Q: Which surface does the binder cover? The target is an Xre-family transcriptional repressor, the antidote of a Shewanella toxin-antitoxin system.

Target sequence: MVSSNVATDSIETKGRGGRKKISVNRKPLTLKDREDLVFAATLDLFSGKKTQGQVLKWLRVELLSLSQDQYAKMVGVSRKALSDIESDKGKNGVELINRVFSGVGFRIALMPKDCVVLKMAVEAI

Starting nanobody sequence: QVQLQESGGGLVQPGGSLRLSCAASGSISPVFEEGWYRQVPGKERELVATIYFNDITYFADSARGRFTISRGNAKNTVYLQMNNLKPEDTAVYYCWSLYFNLGFVETWGQGTQVTVSS

A model of the two together, with the target as the first chain:
Amino acid sequence: MVSSNVATDSIETKGRGGRKKISVNRKPLTLKDREDLVFAATLDLFSGKKTQGQVLKWLRVELLSLSQDQYAKMVGVSRKALSDIESDKGKNGVELINRVFSGVGFRIALMPKDCVVLKMAVEAI
Amino acid sequence: QVQLQESGGGLVQPGGSLRLSCAASGSISPVFEEGWYRQVPGKERELVATIYFNDITYFADSARGRFTISRGNAKNTVYLQMNNLKPEDTAVYYCWSLYFNLGFVETWGQGTQVTVSS
């Protein structure tokens, strides 16, 4: 039967001016690469360079290489809810945000505002 | 924690085929990738093939065109179909899984020997 078409047909490239398409023969990121991407996203959040929605989208694409439909299915939310969160739209409760961000390794938690206290806490663990 | 068990290794002549199976058990957070590495004695493990959550695949150059990777019907099994085997494919093949649980976690199987010789 038609044998090799899946491997060939599975390779997709980014459309012009649009959302990046998923490449099926892209070498997997190393564990270090994944950690580096999450760290960069954390710095962007802390510095304000990216919103929560921008970080979520960036990690969905760069860390996981998933479409909105695929990511929404993975974390158990609607594509619309995901799209709204990525666009920084709407009122989203803590439970929904935590569910959506669980796929990229973030959750909402209380954090001390005092930088000295935060640094001490991080160093103690 | 995920536990992985390989099967399907053995002795085969050059040009022959083998299918490796990897059965996963245990509680699982979302699994991002599953796949196969191999190791020749005295060398580091090298990546052979992976399959992502969305069924997109990756193959090392040495495996591309000869191997395929797929999931079983129950989704707790991953297969590596190896065709047109060569002596340089002789190695211990390890099943591998990457999932998220308070950070990215790797899990490895015990390994299965594949020997390709006349």

A: The surface in question combines greasy and charged side chains from several helices and neighbouring loops. All structures and binding outcomes here are computer predictions, not measurements. Numbering runs sequentially along each chain, without an antibody scheme.

Q: The starting nanobody, our working design, has no reliable placement, so its contacts are unknown. Would E33Y, in its CDR1, count as affinity-maturing?

A: No, predicted affinity erodes. Exchanging an acid for an aromatic ring leaves the placement uncertain, so no contact explains the loss.

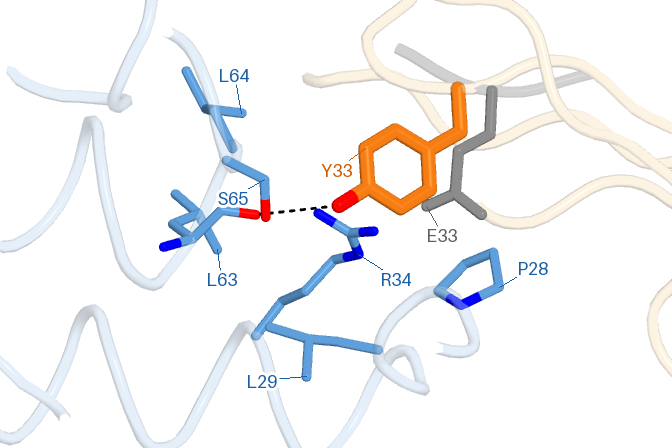
Binder substitution E33Y near target P28, R34 and L64, with the old side chain gray, the new one orange and target residues blue. Dashes in these pictures mark polar contacts in a single prediction; the description keeps to bonds found in a majority of the models.

Q: Do F53W and Y58S, at CDR2 positions with no known partners, make a weaker binder?

A: Yes, weaker in the prediction. One ring grows and another disappears, but the binder remains unsettled and neither substitution can be singled out.

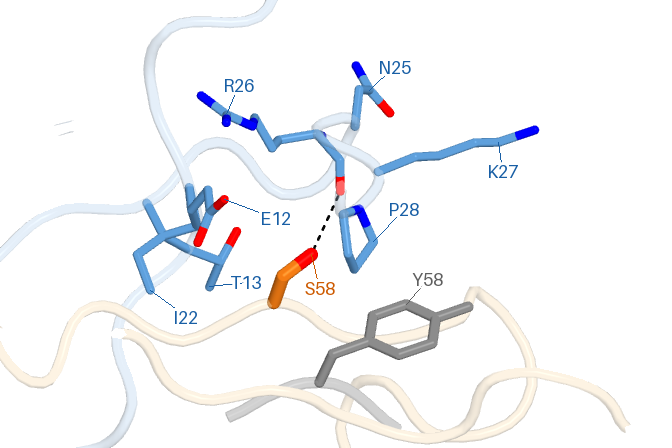
Y58S beside target N25, R26, K27 and P28.

Q: What verdict would you give Y58G alone?

A: Unfavourable; predicted binding goes down, again without a dependable pose. Glycine removes the side chain and loosens the backbone, and either might cost something.

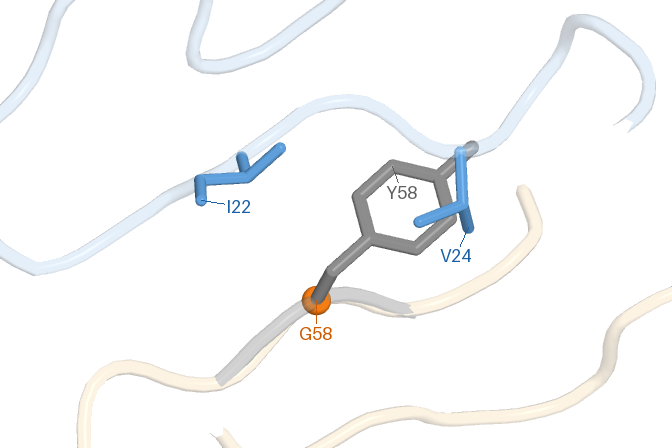
Y58G near target I22 and V24, with the old binder laid onto the new pose.

Q: Would F53L strengthen the grip?

A: No, modelled binding stays roughly where it is. Leucine keeps the position greasy, but its contacts are unresolved, and the working design stands.

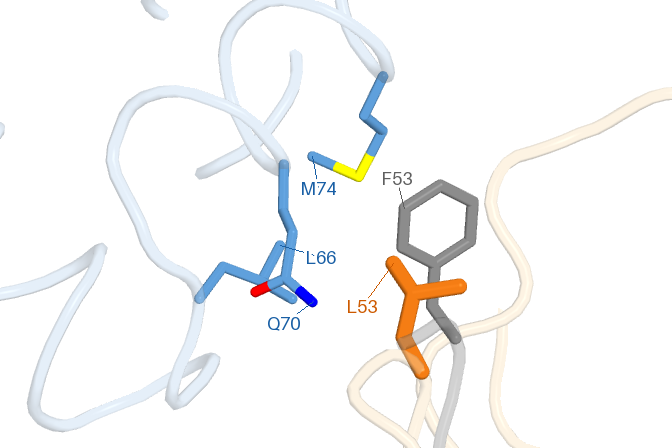
F53L beside target L66, Q70 and M74.

Q: Would T50V with Y58M, both in CDR2 and without established contacts, mature affinity?

A: No, computed affinity falls, and the pose stays uncertain. Every design lacking binder Y58 has fared worse, hinting that the tyrosine is useful, though only the glycine variant isolates it.

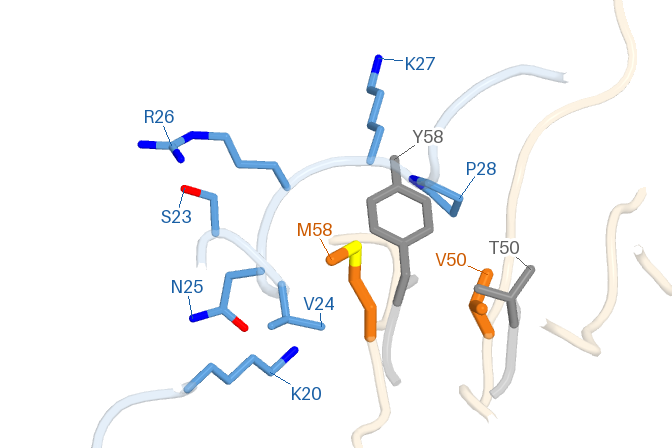
T50V and Y58M near the target stretch from S23 to P28.

Q: Does Y52F, at another CDR2 position with no assigned partner, weaken the binder?

A: Yes, it is predicted to be weaker. Only a hydroxyl goes, but without a trustworthy placement the cause is unclear.

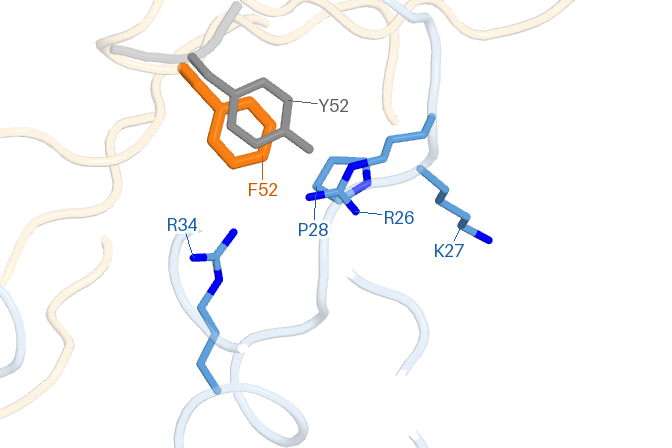
Y52F near target R26, K27, P28 and R34.

Q: What is the verdict on E106S in CDR3, where the glutamate's contacts are also unknown?

A: Neutral; predicted binding is about flat. Removing the charge does not settle the binder, and the starting sequence remains the working design.

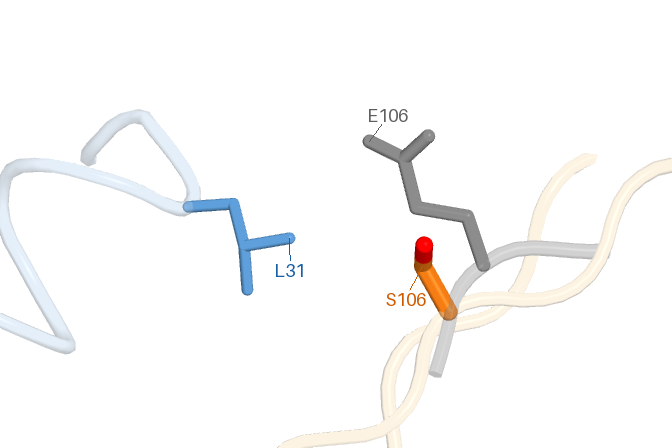
E106S beside target L31.

Q: Would Y52K in CDR2 with F104P in CDR3 strengthen the grip? Neither old ring has a defined partner.

A: Yes, predicted binding strengthens, and both substitutions are kept. The binder now has a credible pose, with P104 resting against target L31, R34 and E35, and K52 grazing target L64. Proline may stiffen CDR3 into a shape that fits this helix, though the two effects cannot be separated.

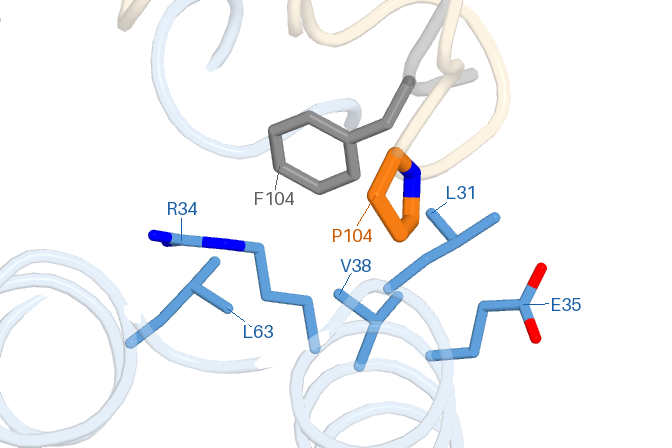
F104P with target L31, R34, E35, V38 and L63.

Q: Binder I56, in CDR2, brushes target V24, and binder G103, in CDR3, brushes target G105. Would I56Y with G103K mature affinity?

A: No, modelled affinity erodes and the pose becomes unreliable again, so both are dropped. The larger side chains may crowd the interface, or CDR3 may need glycine's flexibility.

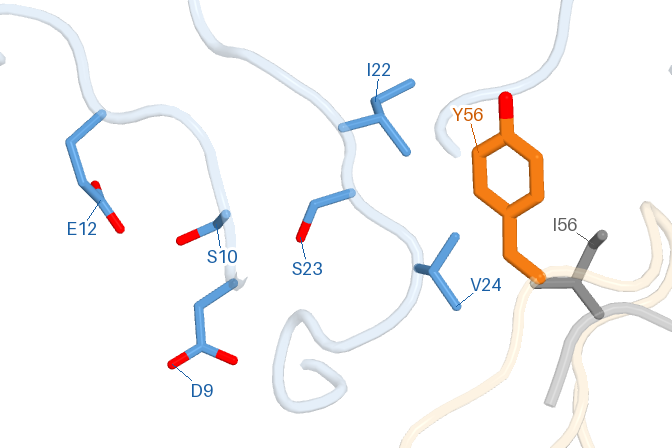
I56Y near target I22, S23 and V24.

Q: In CDR2, N54 skims target L66 and Q70. In CDR3, L98 lies against target R34, and V105 just reaches target L31. Do N54S, L98F and V105R make a weaker binder?

A: No, a stronger one by prediction, and all three carry forward. S54 hydrogen-bonds to the backbone of target S65, F98 rests on target R34, and R105 still only grazes target L31. Binder K52 and F100 gain packing on target S65 and G105 respectively, while binder E33 loses target P28 and binder P104 loses target L31. The hydrogen bond or the broader ring against arginine could help, but neither is isolated.

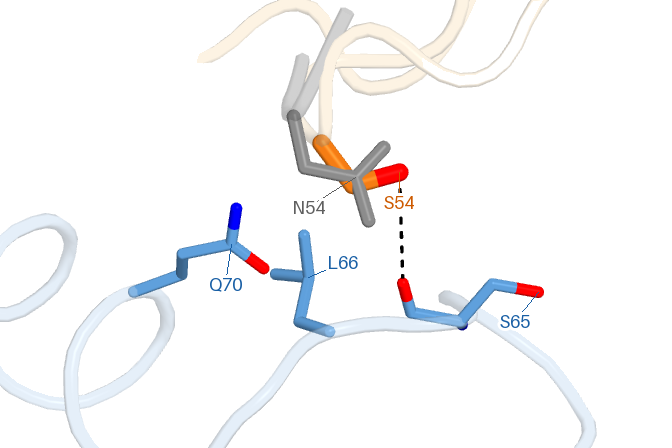
N54S with target S65, L66 and Q70, the old binder laid onto the new pose.

Q: Binder E106 sits against target L31. What verdict for E106V?

A: Unfavourable; computed binding drops, and glutamate stays. Valine still meets target L31, so the contacts do not explain it. Since serine was tolerated in the starting design, a polar side chain may suit this spot, though that background differs.

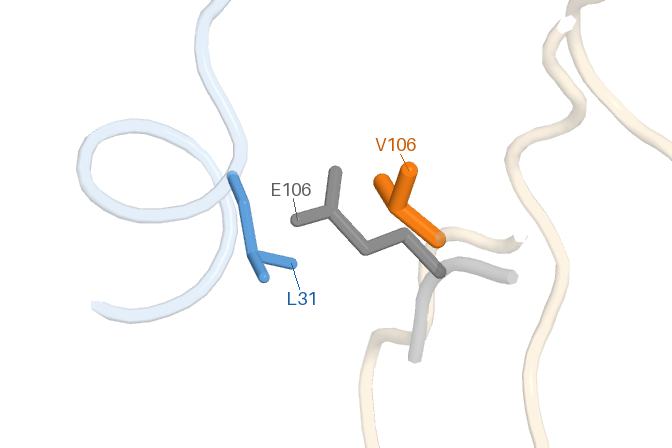
E106V beside target L31.

Q: In CDR3, F100 presses on target L63, V104 and G105. Would F100I strengthen the grip?

A: Yes, the modelled grip strengthens, and I100 joins the working design. It keeps target L63 and V104 but gives up target G105. A compact, branched side chain probably fits this greasy patch better than a flat ring.

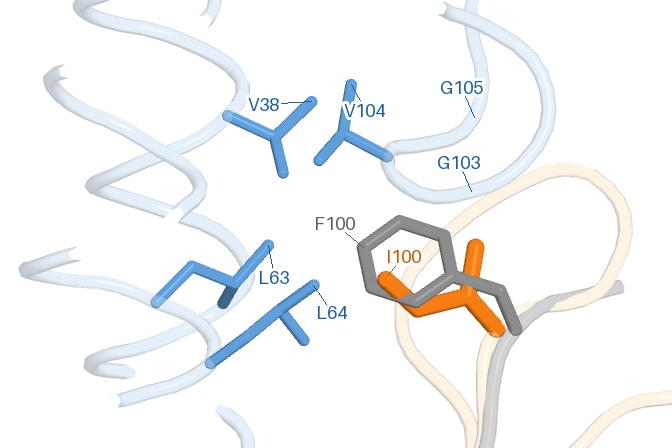
F100I among target V38, L63, L64, V104 and G105.

Q: Binder I56 now has no lasting contact, and L102, in CDR3, only grazes target G105. Would I56G with L102G mature affinity?

A: Yes, predicted affinity matures, and both are retained. G56 has no steady partner, and G102 still grazes target G105. Binder S54 loses its hydrogen bond, and binder I100 loses its packing on target V104, so contacts do not account for the gain. Shedding little-used greasy side chains might let the loops relax.

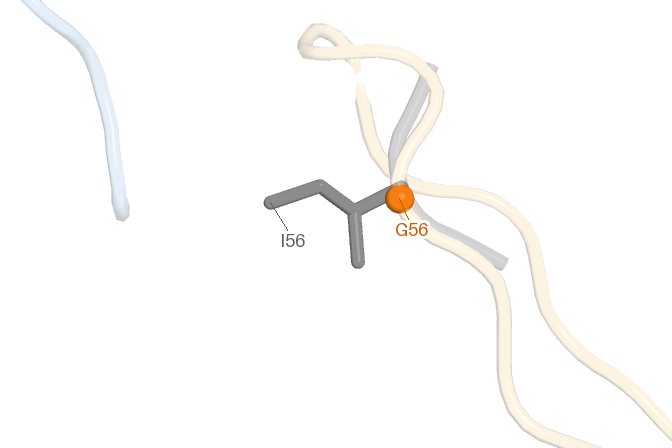
I56G, with no target residue close enough to be drawn.

Q: F32, in CDR1, lies on target L64, L66 and M74, and binder F53 on target L66. Do F32N and F53L weaken the binder?

A: No, it is predicted to be stronger, and both enter the working design. N32 rests on target L64 and hydrogen-bonds to its backbone, while L53 covers target L66 and M74. Binder I100 regains target V104, and binder F98 loses target L63 and L64. F53L alone was neutral earlier, but in an unsettled design, so credit remains open. Plausibly, asparagine adds a polar anchor while leucine takes over greasy surface that the CDR1 ring vacates.

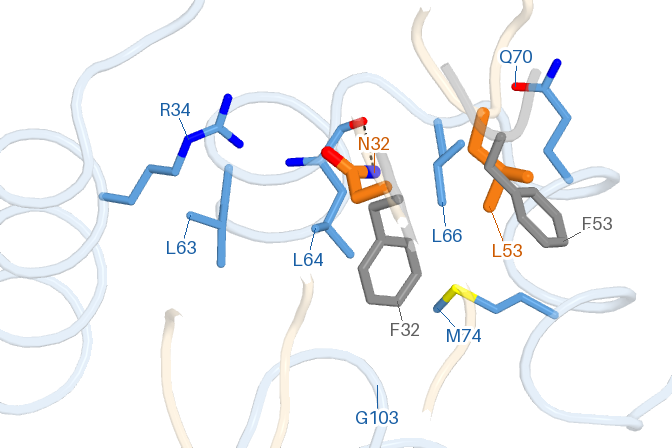
F32N and F53L with target L63, L64, L66, Q70 and M74.

Q: In CDR2, T50 lightly touches target P28, and the backbone of F59 hydrogen-bonds to target N25. What verdict for T50E with F59L?

A: Unfavourable; predicted binding declines, and neither is kept. The pose shifts: E50 presses on target P28 and F98 regains target L64, but L59 has no steady partner. Binder N32 loses its hydrogen bond, K52 its packing on target S65, and Y58 its packing on target N25. The longer, charged glutamate may push the binder aside, or the lost ring may have supported CDR2.

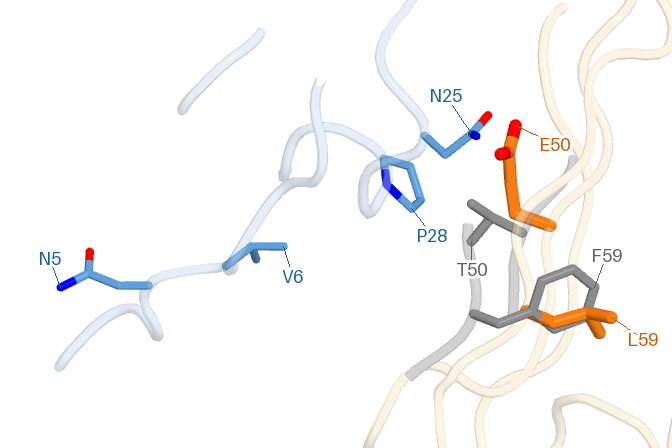
T50E and F59L with target N5, V6, N25 and P28.

Q: Which design comes out best overall?

A: The one completed by F32N and F53L, which also carries Y52K, N54S, I56G, L98F, F100I, L102G, F104P and V105R. It has a confidently modelled interface and is predicted to bind far better than the start.

Final sequence: QVQLQESGGGLVQPGGSLRLSCAASGSISPVNEEGWYRQVPGKERELVATIKLSDGTYFADSARGRFTISRGNAKNTVYLQMNNLKPEDTAVYYCWSFYINGGPRETWGQGTQVTVSS

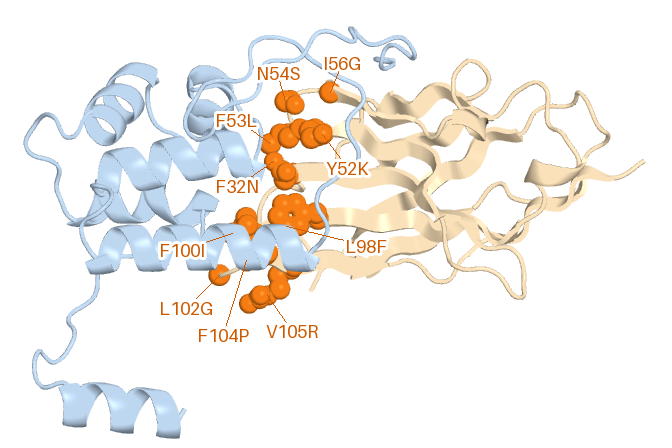
The whole final complex, with the target pale blue, the binder pale orange and side chains that differ from the start as orange spheres.

Q: What does this target want from a binder?

A: The predictions favour compact hydrophobic side chains on its greasy patches: binder I100 on target V104, L53 on target L66 and M74, and P30 on target M74. Beside them, a small polar residue, binder N32, bonds to the backbone of target L64, and K52 lies along target S65.

On the helix bearing target R34, they favour binder E33 as its salt-bridge partner, the ring of F98 against it, and a rigid P104 across target R34, E35 and V38. Binder E106 meets target L31.

The target loop from N25 to P28 takes the aromatic face of binder Y58 and a backbone hydrogen bond from F59. Framework L47 adds packing on target K27 and P28, and framework T68 on target V6.

The predictions argue against stripping binder Y58 or introducing E33Y, Y52F or E106V, and against the pairs I56Y with G103K and T50E with F59L. They favour glycine at binder positions 56 and 102, at least together, and suggest that fit matters more here than bulk.